The target is MazG, a bacterial nucleoside triphosphate pyrophosphohydrolase, of which the sequence here may cover one domain. The site is mostly helical, with a short loop near the N-terminus, and the binder is an antibody Fv.

Target sequence: MWDREQTHESLIRYLEEETGEFIQAVKSRDTENMKEELGDILLQVMFHSQIAKKNGKFTIDDVIDTLVSKLKRRHPHVFAGKKVDSVKEILNNWKEIKKLERRS

Starting design: VH: EVTLKESGPALVKPTQTLTLTCTFSGFSLSISQVSFGWIRQPPGKALEWLANIHSDDEEVYNPSLKNRLTISKDTSKNQVVLTMTNMDPVDTATYYCARVKSFGLVVWGQGTMVTVSS VL: DIQMTQSPSSLSASVGDRVTITCLASEDVDGGLAWYQQKPGKAPKLLIYAGFILKSGVPSRFSGSGSGTDYTLTISSLQPEDFATYYCQQSFSNRFTFGGGTKVEIK

The two are predicted to dock like this:
């Protein structure tokens, strides 16, 4: 059975679906659904990062660090501290909350 | 609001083929961009997953029932169809269709009761 | 396939009690775990997904925890409307499986 567990390939369809749902929420001016669908897109990012971690490729921290590094190169005086820290801090807090829920 | 509604016969005789239809409305996406599943529940018993059909048209079946099930989409009618062959009294159950996401079954129909008896 | 063992199969509790339901997977499901509530005569509804995330509109008295193979649904203060059967379901595999259910009865 080639599809017993989720893979990067098996999740592509869901990322496409969540993106489409967000676009439709924008077109219909449905702010609450926009917020929910962005959360569902972020969850897809976390699922793919977890698969990559299990395969020894990269982690969610690596994804965040890649983004932070790109932003600092392209906008060095805007990201000289707090703004970049805020984005990274929010995502790190989410990850830590998931760890605590798993261990409890 | 997204809604799903199952339809099909309430009574089926043993050995016959069951065909169930799930009709959906209120979707922001077309049926071809959405994943669906079927689940059943015998009276007083646990939920049992049957099959999914995904937005990329992949079909996934419960291996204990694999030779009896066919799931398909009819995009012209906004319907998902489940066919189950060689029905038996043990297949008496409420049958649900549901919207599938990567993390679970996010919207369920009301269910339709199918009784298999002579 | 991944087997889901749910316990207890039933319990009785009073309004205001803390209720805990457990779900044990036969192999690591890595947080791919959902919880459903089903009231008599009704379809199930999703309560919690990804092990701990509350579905929109679900009261905050519901919470999920656990990791790997061991997962828990907690109702912090049981209400009369929480009389229902609860199911866990793994979404880690492309082929979903459900636990046997836990019937919660209010004394």
């Amino acid at each position: 059975m080639w599809d017993r567990e989720q893979t990067h390939e098996s999740l592509i369809r869901y990322l496409e679906e969540e993106t489409g749902e967000f676009i439709q929420a924008v077109k219909s001016r449905d702010t609450e659904n926009m917020k929910e669908e962005l959360g569902d897109i972020l969850l897809q990012v976390m699922f793919h990062s977890q698969i990559a971690k299990k395969n020894g490729k990269f982690t969610i921290d690596d994804v965040i660090d890649t983004l932070v590094s790109k932003l600092k190169r392209r906008h060095p005086h805007v990201f000289a501290g707090k703004k970049v820290d805020s984005v990274k801090e929010i995502l790190n807090n989410w990850k830590e909350i998931k760890k605590l829920e798993r261990r409890s | 609001e997204v809604t799903l509604k199952e339809s099909g016969p309430a009574l089926v005789k043993p050995t016959q083929t069951l065909t169930l239809t799930c009709t959906f409305s209120g979707f922001s996406l077309s049926i071809s961009q959405v994943s669906f599943g079927w689940i059943r529940q015998p009276p007083g018993k646990a939920l049992e997953w049957l099959a999914n059909i995904h937005s990329d048209d992949e079909e996934v079946y419960n291996p204990s029932l694999k030779n009896r099930l066919t799931i398909s989409k009819d995009t012209s009618k906004n319907q998902v169809v489940l066919t189950m062959t060689n029905m038996d009294p043990v297949d008496t159950a409420t049958y649900y269709c549901a919207r599938v996401k990567s993390f679970g079954l996010v919207v369920w129909g009301q269910g339709t009761m199918v009784t298999v008896s002579s | 396939d991944i087997q889901m063992t749910q316990s207890p199969s039933s319990l009785s509790a009073s309004v205001g009690d803390r209720v805990t339901i457990t779900c044990l997977a036969s192999e690591d499901v890595d947080g791919g775990l959902a919880w459903y509530q089903q009231k008599p005569g009704k379809a199930p509804k999703l309560l919690i997904y990804a092990g701990f995330i509350l579905k929109s509109g679900v009261p905050s008295r519901f919470s999920g925890s656990g990791s790997g193979t061991d997962y828990t649904l907690t109702i912090s203060s049981l209400q009369p409307e929480d009389f229902a059967t609860y199911y866990c379901q793994q979404s880690f595999s492309n082929r979903f499986t459900f636990g046997g259910g836990t019937k919660v009865e209010i004394k």

All structures here are computed, so every effect on binding is a prediction and not a measurement. Numbering runs sequentially along each chain and follows no antibody scheme. Binder residues are marked VH or VL, and unmarked residues belong to the target.

At the start, CDR-H3 lies across the helices. VH Arg99 and VH Lys101 form salt bridges with a cluster of acidic residues, while VH Ser102 and VH Phe103 rest against Phe47. CDR-H2 gathers around Arg13, CDR-L1 reaches Gln50 and Lys54, and CDR-L3 pairs its backbone with the target's loop at Arg4 and Gln6.

Introduced into this binder, VH Val34Lys is predicted to be a neutral change for binding. The valine, in CDR-H1, only grazes Glu17, whereas the lysine forms a salt bridge with Glu21. Meanwhile, VH Ser28 loses contact with Gln24, and VH Leu29 with Gly20 and Glu21. Gain and loss may cancel, and the starting design stays.

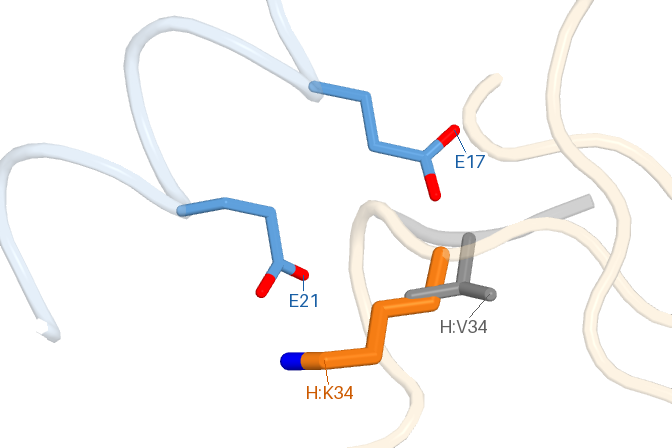
VH Val34Lys near Glu17 and Glu21, with the old side chain in gray, the new one in orange and target residues in blue. Here and below, any dashes link polar atoms that lie close in one sampled model; only those that persist from model to model count as bonds in the text.

Predicted affinity for the VH Phe103His + VL Asn94Leu candidate goes up. In CDR-H3, histidine keeps the phenylalanine's contacts with Leu43 and Phe47 but no longer presses against Asp40. In CDR-L3, leucine preserves the backbone hydrogen bond to Arg4 and adds packing against that residue. Either removing a nonpolar ring from beside a carboxylate or covering more of the arginine could help, but the two cannot be separated here. Both substitutions are carried forward.

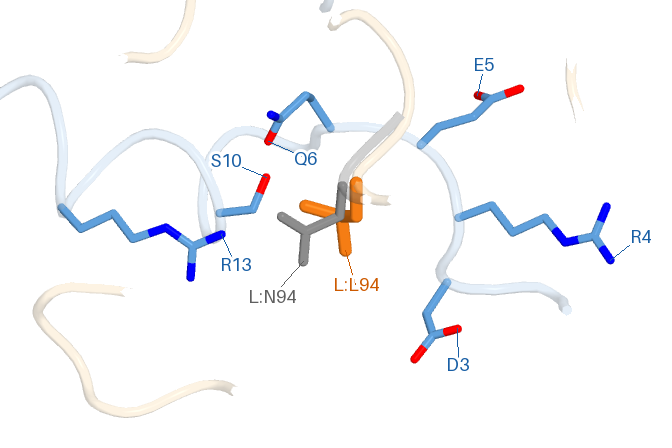
VL Asn94Leu beside the target stretch from Asp3 to Gln6.

The VH His54Trp + VH Lys101His candidate is modelled as a worse binder than the best design so far. In CDR-H2, tryptophan lies against Arg13 and Tyr14, keeping the hydrogen bond to Tyr14 but losing the one to Arg13. At VH 101, salt bridges to Glu18, Glu37 and Asp40 give way to a hydrogen bond with Glu18. VH His103 also leaves Leu43 and Phe47 to bond with Asp40. A short, mostly uncharged histidine seems a poor replacement for lysine among acids, though the tryptophan may share the blame.

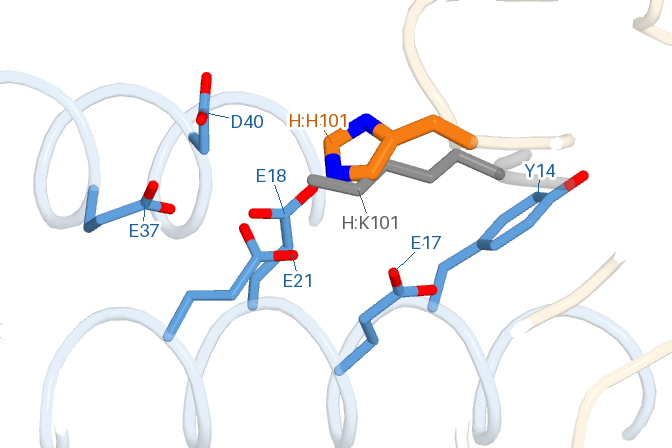
VH Lys101His among Glu18, Glu21, Glu37 and Asp40.

One would expect VH Lys101His + VH His103Arg to bind more weakly than the best design so far. The lysine's salt bridges disappear again. Arginine forms its own with Asp40 and still touches Leu43, but gives up Phe47. A positive charge two positions along apparently cannot make up for what the pair removes.

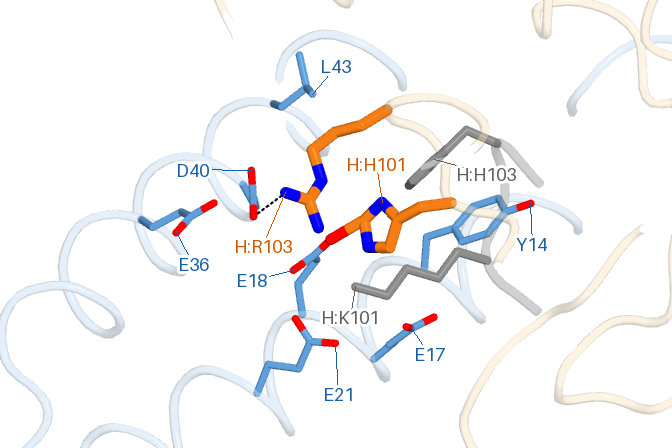
VH Lys101His + VH His103Arg with Glu18, Asp40 and Leu43.

For VH His103Leu + VL Asp28Gln, the prediction is a regression from the best design so far. Leucine covers Leu43 and Phe47 as histidine does, although VH Lys101 no longer packs against Glu18. In CDR-L1, the aspartate's salt bridge to Lys54 is lost, and glutamine finds no lasting partner. That missing charge pair is a plausible cost, but neither substitution is tested alone.

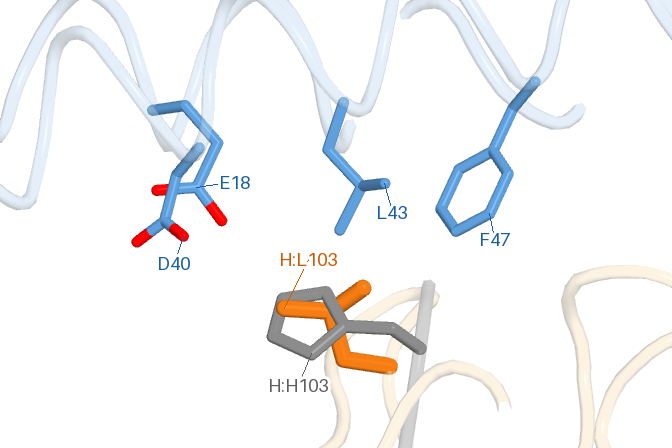
VH His103Leu near Asp40, Leu43 and Phe47.

On its own, VH Ser102Val is a predicted setback for binding. Both side chains fit against Tyr14 and Phe47, but only serine has a hydroxyl to hydrogen-bond with Gln44. The neighbouring VH His103 also loses Phe47. This CDR-H3 position appears to need a small polar group despite its aromatic surroundings.

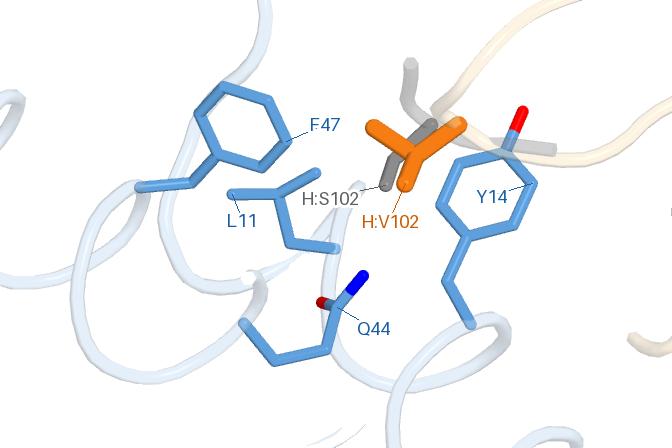
VH Ser102Val with Leu11, Tyr14, Gln44 and Phe47.

Computed affinity for VH Val34His + VH Ser102Leu goes down. Histidine hydrogen-bonds to Glu17, which valine hardly reaches, and leucine spreads over Tyr14, Leu43, Gln44 and Phe47. Yet the hydrogen bond to Gln44 is gone, as is the one from VH His54 to Tyr14. VH Leu29 slips off Gly20 and VH His103 off Phe47. The added bulk may be displacing neighbours, so new contacts have to be weighed against those lost elsewhere.

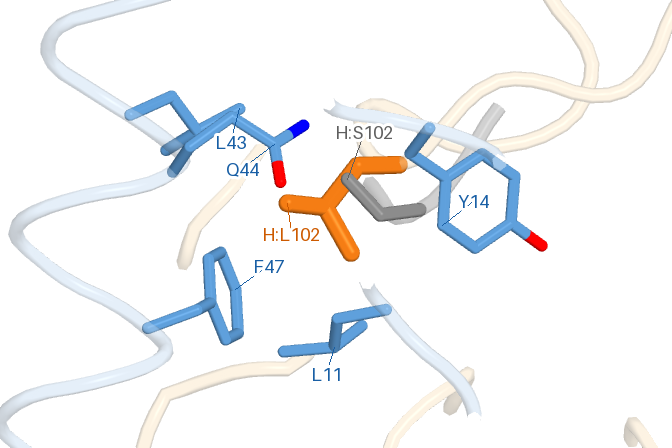
VH Ser102Leu near Tyr14, Leu43, Gln44 and Phe47, with the old binder overlaid on the new pose.

The VL Gly32Phe candidate is predicted to be a better binder than the best design so far. Glycine at this CDR-L1 position makes no consistent contact, while the phenyl ring reaches Gln6, Leu11, Phe47 and Ile51. It probably fills a largely hydrophobic gap. VL Asp30 also gains a salt bridge to Lys54, and VL Ser91 a backbone hydrogen bond to Gln6, although the latter appears in several weaker candidates too. The phenylalanine is carried forward.

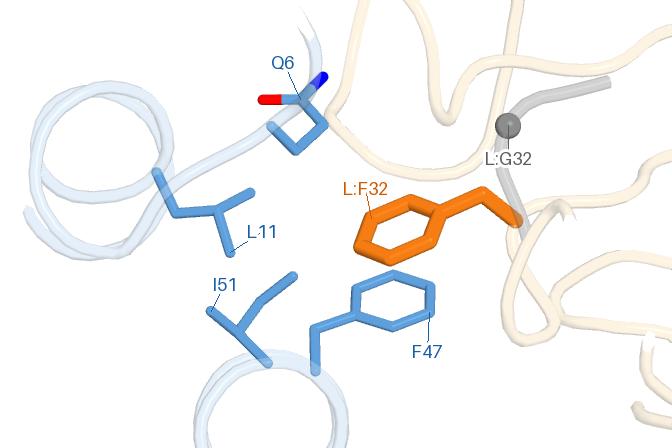
VL Gly32Phe with Gln6, Leu11, Phe47 and Ile51.

With VL Phe92Tyr, one would expect binding about as tight as that of the best design so far. Either ring in this CDR-L3 position lies against Glu5 and Lys54, and the backbone hydrogen bond to Gln6 persists. Packing against Gln6 drops out, while VL Glu27 gains a salt bridge to Arg4 and VL Asp28 a backbone hydrogen bond to Lys54. These shifts bring no clear advantage, so phenylalanine stays.

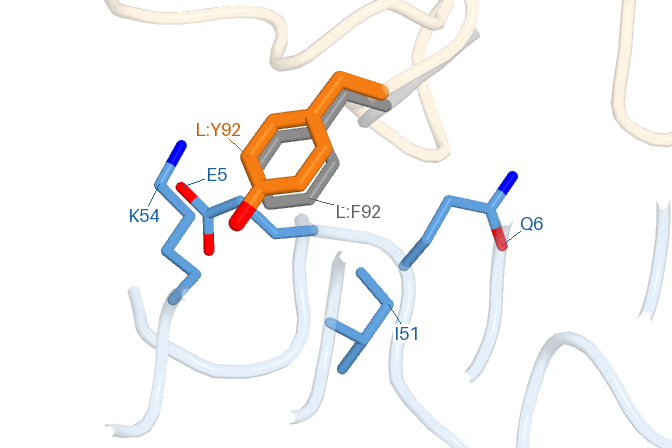
VL Phe92Tyr beside Glu5, Gln6, Ile51 and Lys54.

VH Ser28Thr + VH Lys101Ser is computed to be a step back from the best design so far. Threonine touches Gln24 just as serine does. At VH 101, however, serine only brushes Tyr14 and Glu18, where lysine now bridges Glu18, Glu21 and Asp40. VH His103 also turns from Phe47 toward Asp40. The lost charge is the likeliest cause, in line with both histidine candidates at VH 101.

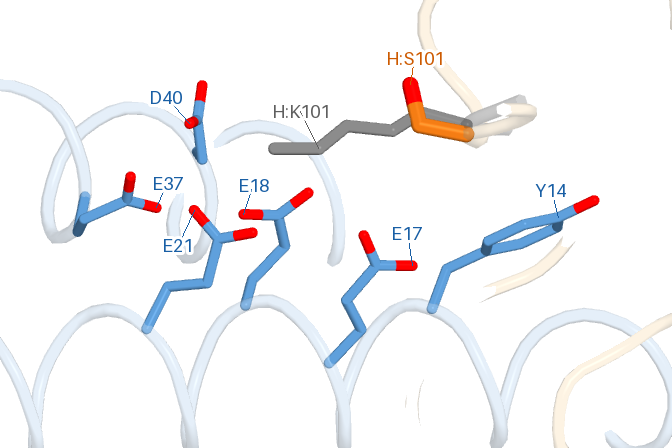
VH Lys101Ser near Tyr14, Glu18, Glu21 and Asp40.

Introduced together, VH His103Lys + VL Leu94Asp are a setback for predicted binding. Lysine, like arginine before it, keeps Leu43 and trades Phe47 for a salt bridge with Asp40, and VH Lys101 loses its packing against Glu18. Aspartate retains the backbone bond to Arg4 and adds a hydrogen bond to Gln6, but lacks leucine's packing against Arg4. The new polar contacts seem not to repay the lost packing.

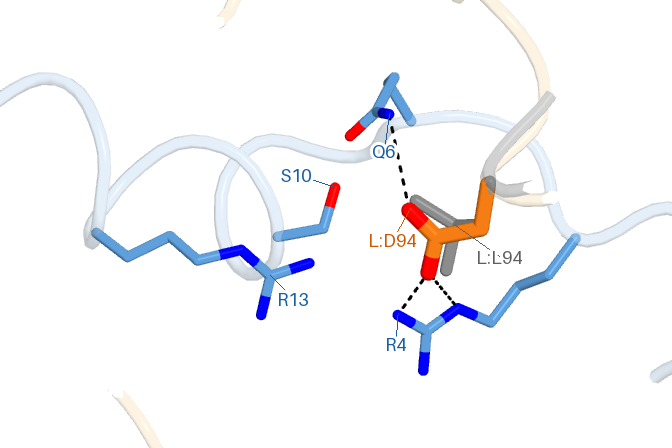
VL Leu94Asp with Arg4, Gln6, Ser10 and Arg13.

Predicted affinity for VL Asp30Glu + VL Ala50Ser stays about the same. Glutamate exchanges the aspartate's salt bridge to Lys54 for packing against that residue and a hydrogen bond to Gln50. In CDR-L2, alanine sits against Phe47, whereas serine only skims Leu43 and Phe47. These conservative changes may each be minor or may offset each other, and neither is kept.

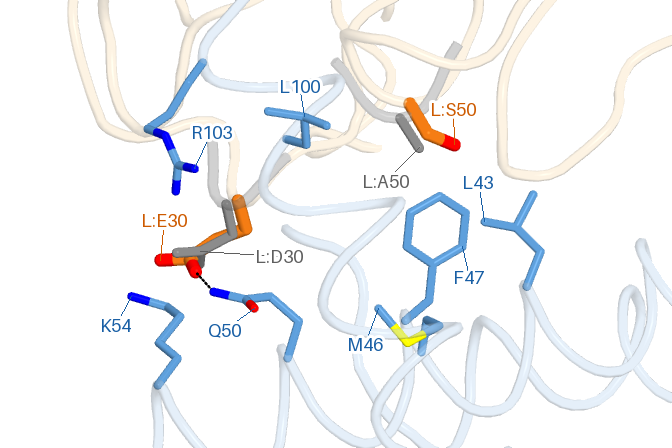
VL Asp30Glu + VL Ala50Ser near Leu43, Phe47, Gln50 and Lys54.

The VL Asp30Leu + VL Phe92Tyr candidate is modelled as a better binder than the best design so far. Leucine gives up the salt bridge to Lys54 and settles against Gln50, Ile51 and Lys54. Tyrosine keeps the contacts with Glu5 and Gln6 but leaves Lys54. Because the tyrosine alone is neutral in the same background, the leucine probably drives the gain, perhaps by extending the hydrophobic patch around VL Phe32. The two could also cooperate, and both are carried forward.

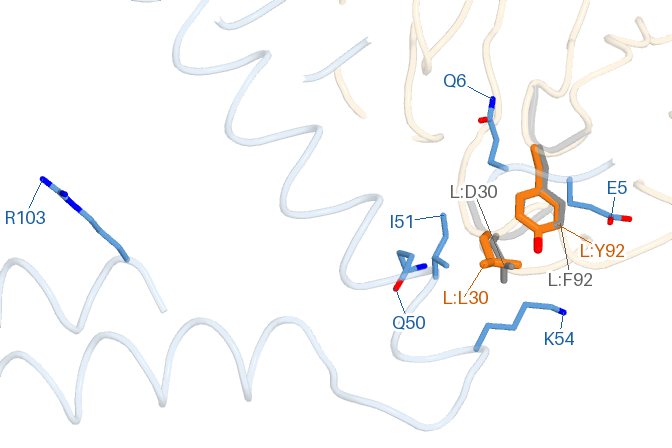
VL Asp30Leu + VL Phe92Tyr with Glu5, Gln6, Gln50, Ile51 and Lys54.

One would expect VL Phe32Ile to hold the target more weakly than the best design so far. Isoleucine still touches Phe47 but does not reach Gln6 or Leu11, and VL Tyr92 stops packing against Gln6. Hydrophobicity alone seems insufficient here without the length and breadth of the ring, so phenylalanine remains.

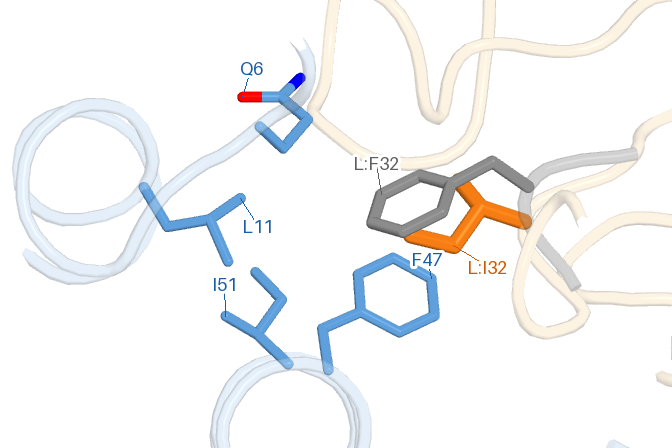
VL Phe32Ile with Gln6, Leu11, Phe47 and Ile51.

For VH Ser28Arg, the prediction is essentially no change from the best design so far. The CDR-H1 serine rests against Gln24, while the longer arginine instead hydrogen-bonds to the target's own Ser28. This looks like an even exchange at the rim of the site, and it is not adopted.

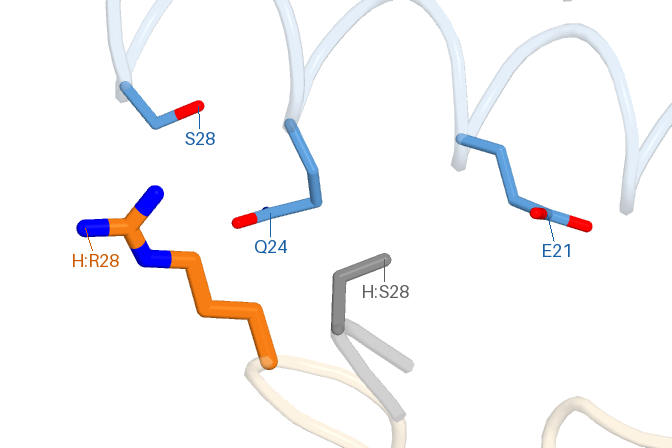
VH Ser28Arg near the target's Glu21, Gln24 and Ser28.

The best design overall carries VH Phe103His + VL Asp30Leu + VL Gly32Phe + VL Phe92Tyr + VL Asn94Leu. It is predicted to bind far better than the starting design, and its interface is modelled with confidence.

Final design: VH: EVTLKESGPALVKPTQTLTLTCTFSGFSLSISQVSFGWIRQPPGKALEWLANIHSDDEEVYNPSLKNRLTISKDTSKNQVVLTMTNMDPVDTATYYCARVKSHGLVVWGQGTMVTVSS VL: DIQMTQSPSSLSASVGDRVTITCLASEDVLGFLAWYQQKPGKAPKLLIYAGFILKSGVPSRFSGSGSGTDYTLTISSLQPEDFATYYCQQSYSLRFTFGGGTKVEIK

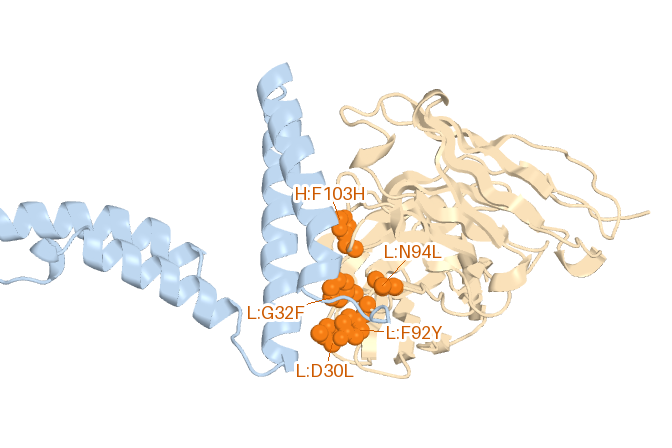
The whole final complex, with the target in pale blue, the binder in pale orange and the side chains that differ from the start as orange spheres.

Against this target, the predictions favor charge matching on the heavy-chain side. VH Lys101 supplies a long, positive side chain to Glu18, Glu21 and Asp40, and every candidate replacing it fares worse, though always alongside another substitution. VH Arg99 pairs with Glu17 and Glu21, and VH Asp56 and VH Glu58 with Arg13, but these positions are never varied. VH 102 appears to need a small residue that can hydrogen-bond to Gln44, and the favored designs place histidine at VH 103 against Leu43 and Phe47.

On the light-chain side, the predictions favor nonpolar coverage: an aromatic ring at VL 32 spanning Gln6, Leu11 and Phe47, and leucine at VL 30 beside Ile51. CDR-L3 holds the target's loop through backbone hydrogen bonds, with phenylalanine or tyrosine at VL 92 and, on the evidence of paired substitutions only, leucine at VL 94.

The changes to avoid are removing the charge at VH 101, putting a larger hydrophobic residue at VH 102, shrinking the side chain at VL 32, and probably trading Phe47 packing for a salt bridge at VH 103. Extra positive charge at VH 28 or VH 34 brings no predicted benefit.